# Reviewing a minibinder interface on a DjlA N-terminal domain protein

A site that mixes aromatic and aliphatic side chains with charged ones poses a double problem. A binder has to cover the oily surface closely enough to exclude water, while leaving each polar group either solvated or paired. Such a site was the subject here, on the co-chaperone DjlA N-terminal domain-containing protein from a Gammaproteobacteria bacterium. All structures and binding outcomes described here were computed, not measured.

The target sequence, possibly a single domain of the protein: MFESLTHWFESLGKESKLFNDPEDEVLHGALASVLYHIISADKHVIEKEKHKFSSILKQEFDLDDDQVDHLYLAAKSSTSDPHSDLETVNQHLKKNPQLRMNFMKKLNQLIDLDGVQDSELDIFYEALNLVFPDLKR

The starting design, a minibinder of 78 residues: SIPMLLLDLKALAMWLQVKVVYSRKAGNTEVEQKAKDLIVRAMAYGKKMQAVPEGEEDEELSAEVEALNDEINVVLNQ

In silico complex, binder last:
Amino acid sequence: MFESLTHWFESLGKESKLFNDPEDEVLHGALASVLYHIISADKHVIEKEKHKFSSILKQEFDLDDDQVDHLYLAAKSSTSDPHSDLETVNQHLKKNPQLRMNFMKKLNQLIDLDGVQDSELDIFYEALNLVFPDLKR
Amino acid sequence: SIPMLLLDLKALAMWLQVKVVYSRKAGNTEVEQKAKDLIVRAMAYGKKMQAVPEGEEDEELSAEVEALNDEINVVLNQ
């Protein structure tokens, strides 16, 4: 079931940059915080999830390993509210609906729905509501 | 338009995935099964919409997808 649904979400064409201002360090921190909350939900970050965290940040912001490591450590030590960080990320997200779906695809790839924690699920749900605010009635 | 309906349906399917997990954790097997069944139907309609040639419309298919969207929203609110 979820394996075939994962395939359905994978193919949305050639990737374009998701964010209006990819050099904004406030955006970098907010996205890193959101991604960290997702991958650390059960208090054990696995290497597969850490690799995806790094890949997203490098791809979107053209960061090197050292910059990603700093963002990871900052997110790990952060006390910021993940809802506030999601709002920041959404404010920087391009308005194009396909790119908004591509953002949701990247979050979906981080979430293991067979073993999902409540906090991961809550963050993903909030992101859907922010990104597609008029779709669910 | 067919491309927008497909994108909307993919987003609704993501909400259904969330609903499956919440319902399972709550022990609500009826809603869990309804959400799972709707995901299967959403994927079937997604395949039909992907088969429509680029730039073309399909009024009957569009109406069926809109009706499915209404069914999905009912289950998402349970």
């Amino acid at each position: 079931m979820f394996e075939s649904l994962t395939h359905w979400f994978e193919s949305l064409g050639k990737e374009s940059k998701l964010f209006n201002d990819p050099e904004d360090e406030v955006l970098h921190g907010a996205l890193a915080s959101v991604l960290y909350h997702i991958i650390s939900a059960d208090k054990h970050v696995i290497e597969k999830e850490k690799h995806k965290f790094s890949s997203i940040l490098k791809q979107e912001f053209d960061l090197d390993d050292d910059q990603v490591d700093h963002l990871y450590l900052a997110a790990k030590s952060s006390t910021s509210d993940p809802h506030s960080d999601l709002e920041t990320v959404n404010q920087h997200l391009k308005k194009n609906p396909q790119l908004r779906m591509n953002f949701m695809k990247k979050l979906n790839q981080l979430i293991d729905l067979d073993g999902v924690q409540d906090s991961e699920l809550d963050i993903f749900y909030e992101a859907l509501n922010l990104v597609f605010p008029d779709l669910k009635r | 338009s067919i491309p927008m309906l497909l994108l909307d349906l993919k987003a609704l399917a993501m909400w259904l995935q969330v609903k499956v997990v919440y319902s399972r954790k709550a022990g609500n097997t009826e809603v869990e099964q309804k959400a799972k069944d709707l995901i299967v139907r959403a994927m079937a309609y997604g395949k039909k919409m992907q088969a429509v040639p680029e730039g073309e419309e399909d009024e009957e298919l569009s109406a069926e997808v809109e009706a499915l969207n209404d069914e999905i929203n009912v289950v998402l609110n349970q």

The binder's first helix supplied most of the interface, lying against target residues that included W8, M101, L121, Y125 and F132. Its second helix met the target's N-terminal helix, and its third reached target K136 and R137. Each variant was built from and compared with the reference, meaning the best design up to that point, which was initially the starting design.

## The flanking helices and the edge near target W8

A variant combining A to K at position 42 with L to Y at position 76 was far inferior by the score. On the binder's second helix, A42 had only grazed target W8, and the lysine found no lasting partner. On the third helix, L76 had rested against target K136, which the tyrosine hardly reached. The binder also shifted, and its first helix lost contacts with target P97, Q98 and L135. Either larger side chain could have disturbed the seating of the helices, and neither was kept.

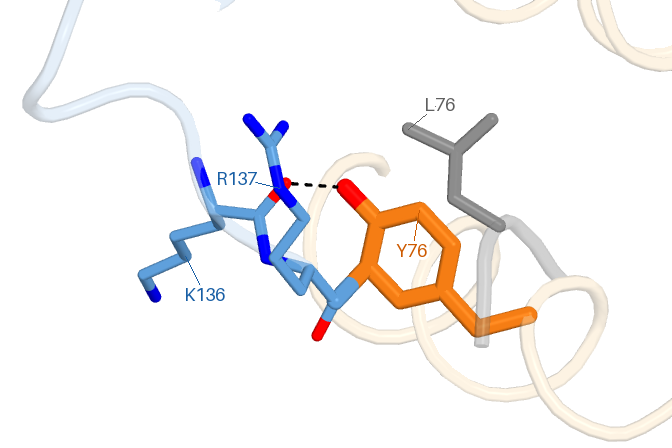
L to Y at binder position 76 beside target K136 and R137, with the old side chain in gray, the new one in orange and target residues in blue. Each close-up shows one of several predicted models, with close polar atoms joined by dashes; the text counts only contacts that most of the models share.

With L to F at position 9, the modelled interaction got weaker. Leucine and phenylalanine alike merely brushed target W8, so the ring brought no useful aromatic packing. Elsewhere, binder L7 lost target F132, binder A13 lost target W8, and binder W15 lost its hydrogen bond to target N129. The added bulk may have nudged the helix without offering anything in return.

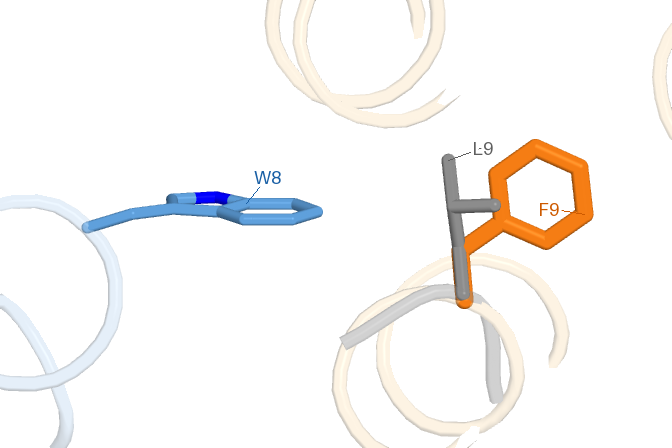
L to F at binder position 9, next to target W8.

## The first helix along the hydrophobic surface

The substitution of V to I at position 18 was predicted to bind far worse. Both side chains sat against target L121, F124 and Y125, so the local partners did not explain the drop. One turn away, however, binder W15 lost its hydrogen bond to target N129, and both it and binder L7 parted from target F132. Valine perhaps already filled the available space, so that even an extra methylene group displaced the helix.

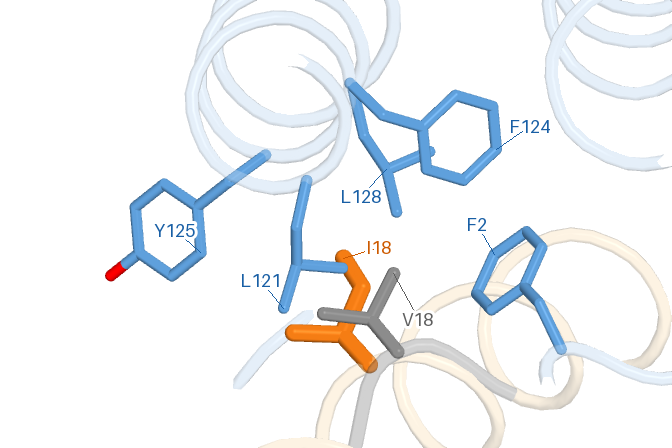
V to I at binder position 18, among target F2, L121, F124, Y125 and L128.

Pairing Y to S at position 22 with A to W at position 42 gave what was expected to be a much weaker binder. Binder Y22 had lain against target L121 and hydrogen-bonded to target D122, while binder A42 had skimmed target W8. The variant could not be placed reliably, so its contacts were unknown. Serine was probably too short to replace the tyrosine, and tryptophan may have crowded the second helix, but the effects were not separated.

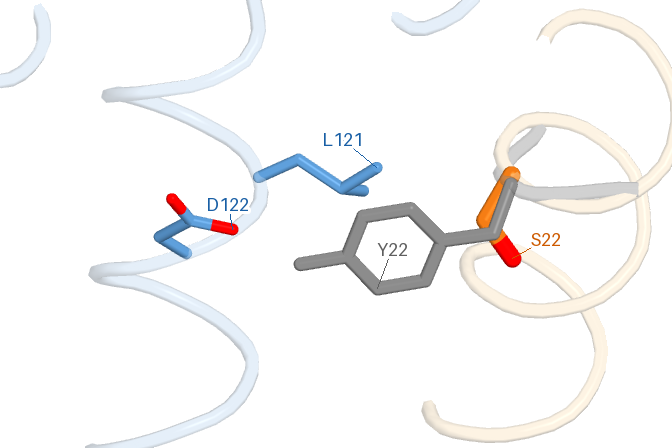
Y to S at binder position 22 near target L121 and D122, with the variant laid onto the reference pose.

The variant carrying L to M at position 6 and V to F at position 21 was inferior by the score. Methionine preserved the leucine's contact with target W8. Phenylalanine kept the valine's contact with target L121 and added target M1, F2 and V116. Against that, binder L7 lost target F132, binder I39 lost target L5, and the hydrogen bond from binder W15 to target N129 disappeared. Wider coverage at one end seemed to come at the cost of fit elsewhere.

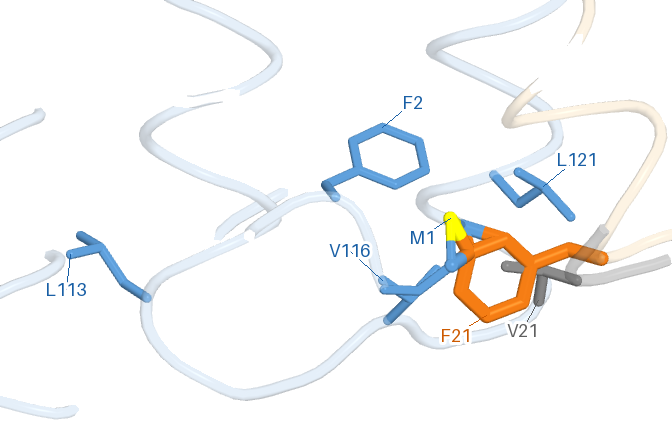
V to F at binder position 21, with target M1, F2, L113, V116 and L121.

When M to F at position 4 was combined with G to A at position 46, the modelled interaction became much weaker. Binder M4 had packed against target P97, and binder G46, on the second helix, had been in marginal contact with target W8. No dependable arrangement of the complex emerged. A rigid ring in place of a flexible chain, or a methyl group where glycine had left room, might have obstructed the fit.

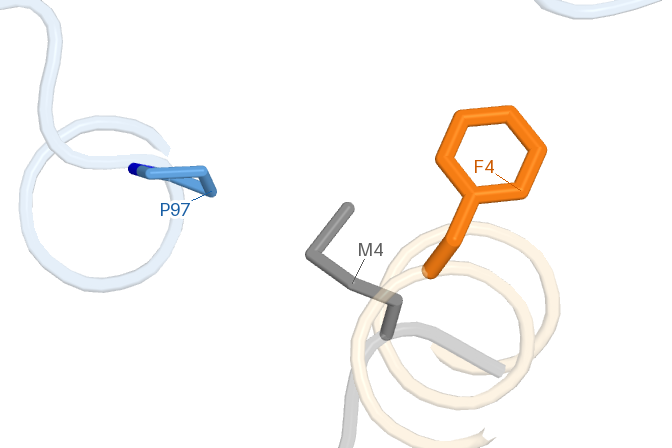
M to F at binder position 4, beside target P97.

On its own, A to G at position 11 was far inferior by the score. The alanine's methyl group had touched target F132, and without it the binder's placement became uncertain. Glycine removes a nonpolar contact and also favors helices less than alanine does, and either effect could have mattered in the middle of the main binding helix.

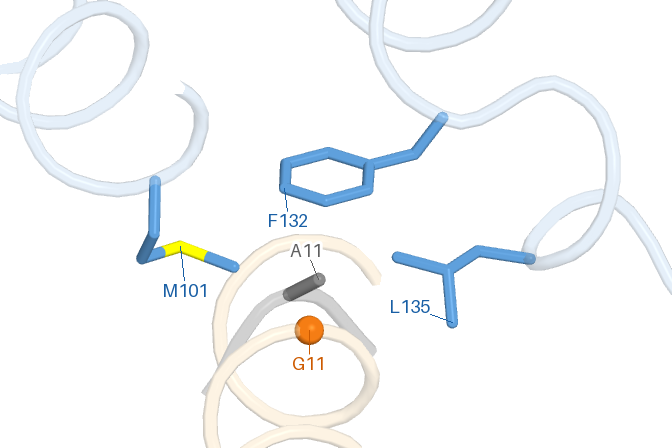
A to G at binder position 11, with target M101, F132 and L135.

A variant with A to I at position 11 and K to Y at position 25 was predicted to bind much worse. It too lacked a trustworthy pose. Branched isoleucine may have been too large for the alanine's place against target F132. Binder K25 had formed a salt bridge with target D118 and a hydrogen bond to the backbone of target V116, and an uncharged tyrosine could not have supplied that salt bridge. Either substitution could have been responsible.

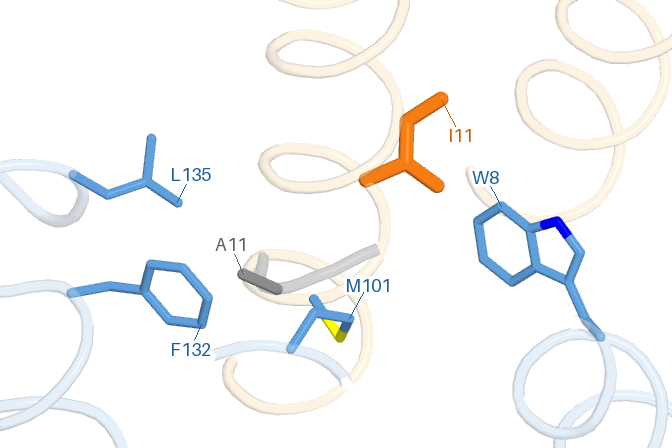
A to I at binder position 11 near target W8, M101, F132 and L135, with the variant laid onto the reference pose.

## Contacts around the target's N-terminal helix

Changing I to R at position 39 made the modelled interaction far weaker. The isoleucine had packed against target L5, whereas the arginine only skirted target M1 through L5. Binder M4 and L7 also lost contacts with target P97, Q98 and F132. A long, charged side chain appeared to be a poor replacement for a compact hydrophobic one here.

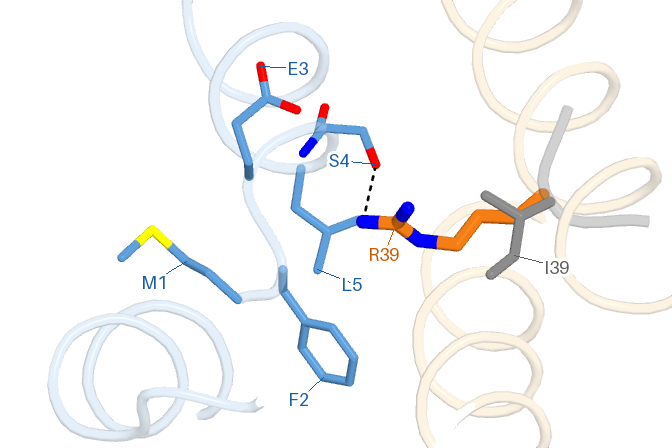
I to R at binder position 39, alongside target M1, F2, E3, S4 and L5.

Together, Q to L at position 17 and Y to M at position 22 were expected to give a much weaker binder. Leucine retained the glutamine's contacts with target F2 and L5 and added target F9 and L113. Methionine lay against target Y125, giving up the tyrosine's contact with target L121 and its hydrogen bond to target D122. Gains elsewhere included a salt bridge from binder R24 to target D114, but binder M4, L7 and M14 lost target P97, F132 and F124, respectively. Losing the polar partner for target D122 was a plausible cost, though not an isolated one. The starting design remained the reference.

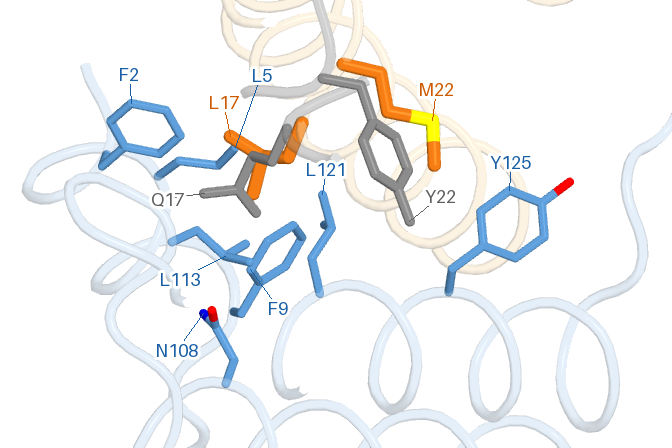
Q to L at binder position 17 and Y to M at position 22, with target residues including F2, L5, F9, L113, L121 and Y125.

## The target loop from F132 to R137

The substitution of N to Q at position 73 was predicted to bind better. On the third helix, the asparagine had packed against target R137 and hydrogen-bonded to its backbone. Glutamine kept both interactions, added a hydrogen bond to the backbone of target L135, and lay against target K136. Its extra methylene group probably let the same amide reach further along a loop whose backbone groups were free to pair. Although binder A13 lost target W8 and binder I39 lost target L5, this variant became the reference, and Q73 was carried forward.

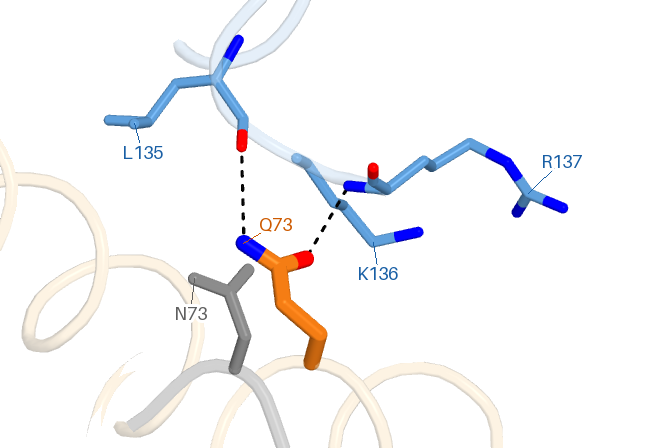
N to Q at binder position 73, beside target L135, K136 and R137.

Against that reference, L to R at position 12 with Y to M at position 22 was far inferior by the score. The arginine still touched target L135, as the leucine had, although binder D8 no longer did. Methionine kept target Y125 but lost target L121 and the hydrogen bond to target D122, and binder M14 again parted from target F124. These losses recurred in both variants with methionine at position 22, which cast suspicion on it without clearing the arginine.

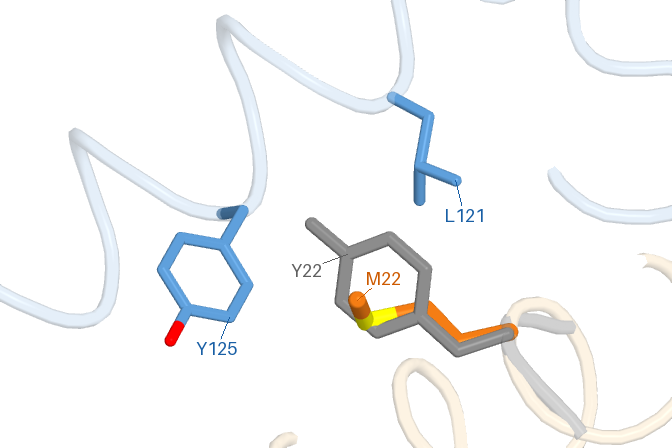
Y to M at binder position 22 near target L121 and Y125, with the reference binder laid onto the variant's pose.

The modelled interaction weakened with A to V at position 11. Valine held the alanine's contact with target F132 and added target L135, while binder W15 gained a hydrogen bond to the backbone of target L135. However, binder L12 lost target L135 and binder L7 lost target Q98. Taken with the glycine and isoleucine variants, this suggested a narrow size preference, with alanine making contact without displacing its neighbors.

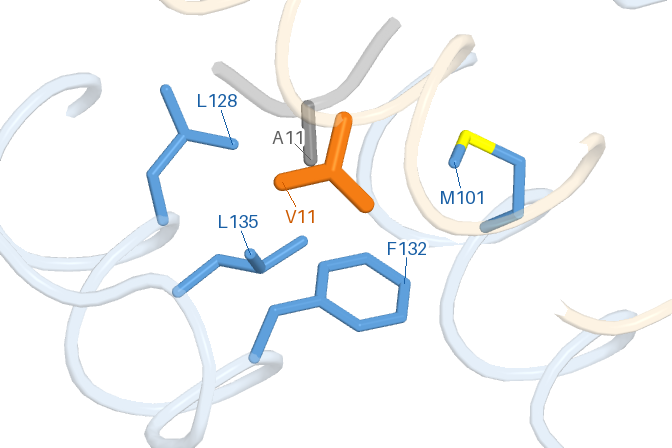
A to V at binder position 11, with target M101, L128, F132 and L135.

## The central patch and its charged borders

A variant with M to R at position 14 was expected to be a far weaker binder. The methionine had nestled among target M101, M104, K105, F124 and L128. The variant adopted a different pose, in which the arginine met target L73, A74 and S77 instead. Burying a positive charge in a largely nonpolar patch, next to a target lysine, was probably too costly for the original pose to survive.

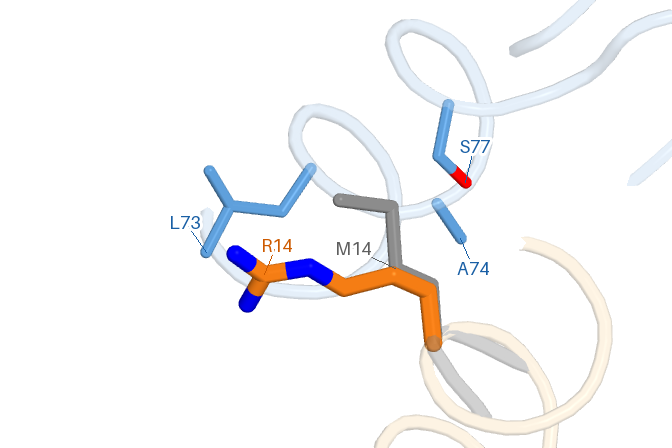
M to R at binder position 14 near target L73, A74 and S77, with the reference binder laid onto the variant's pose.

Combining K to M at position 10 with Y to R at position 22 made the modelled interaction stronger. Binder K10 had touched target W8 and M101 but held its positive charge close to target K105. Methionine removed that charge, kept both contacts and added target F9 and L12. At position 22, arginine preserved the tyrosine's packing against target L121 and Y125 and replaced the hydrogen bond to target D122 with a salt bridge. Elsewhere, binder L9 settled against target W8, binder I39 regained target L5, and binder Q50 hydrogen-bonded to target S11. Both substitutions made chemical sense, but their shares of the gain were unknown. Both were carried into the new reference.

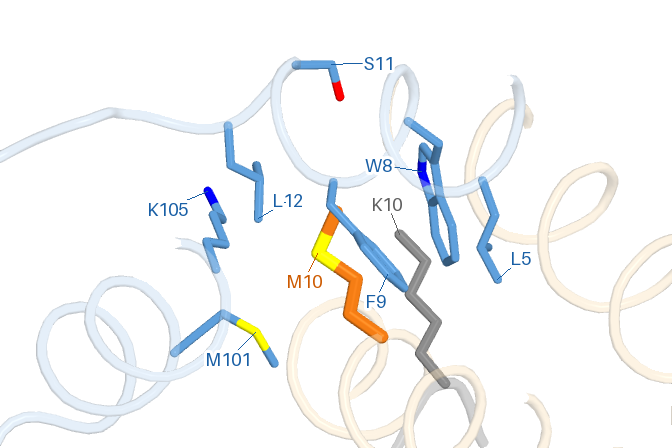
K to M at binder position 10, with target residues including W8, F9, L12, M101 and K105.

With D to N at position 37 and N to M at position 69, the variant was about level with the reference by the score. Neither side chain at binder position 37 engaged the target consistently. At position 69, a glancing contact with target R137 gave way to an equally faint one with target L135. Both positions seemed too peripheral for these substitutions to matter, and the reference stood.

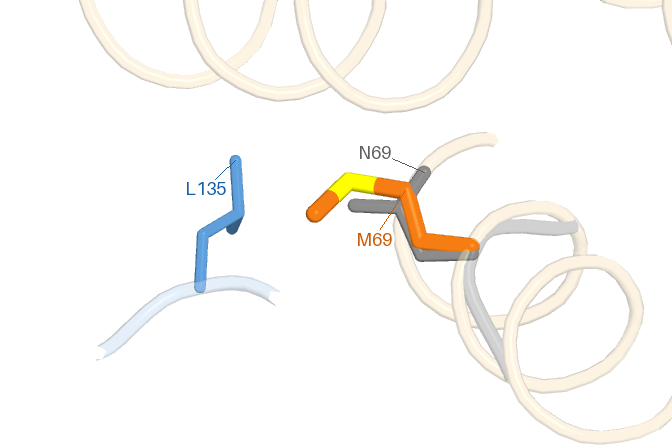
N to M at binder position 69, near target L135.

## The interface as a whole

The best design carried K to M at position 10, Y to R at position 22 and N to Q at position 73. It was predicted to bind far better than the starting design, and its interface was modelled with confidence.

Its sequence: SIPMLLLDLMALAMWLQVKVVRSRKAGNTEVEQKAKDLIVRAMAYGKKMQAVPEGEEDEELSAEVEALNDEIQVVLNQ

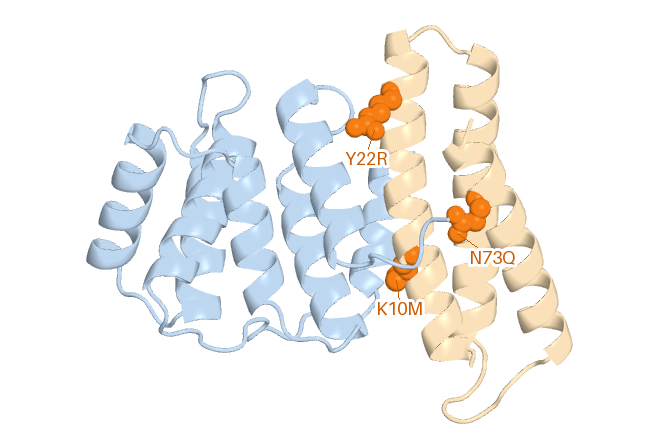
The whole final complex, with the target in pale blue, the binder in pale orange and the side chains that differ from the start as orange spheres.

The predictions favored a first helix with a closely fitted nonpolar center. Flexible, uncharged methionines at binder positions 10 and 14 covered the patch around target F9 and M101, with binder L7 continuing toward target P97. Binder W15 stretched from target Y125 to K136 and hydrogen-bonded to target N129, a bond missing from several variants predicted to bind worse. Alanine at position 11 and valine at position 18 were preferred over the alternatives tried.

Around that center, the predictions favored polar side chains long enough to reach specific partners: positive residues at binder positions 22 and 25 for target D122 and D118, an acid at position 70 for target R137, and glutamine at position 73 for the loop backbone. On the second helix, hydrophobic I39 and M43 covered target L5.

The predictions disfavored arginine at binder positions 14 and 39, glycine at position 11, and added bulk at positions 9, 11 and 18. Variants that removed the partner of target D118 or D122 also fared poorly, although each carried another substitution. Extra local contacts were no guarantee of better predicted binding, and the favored designs added them while largely preserving the fit along the first helix.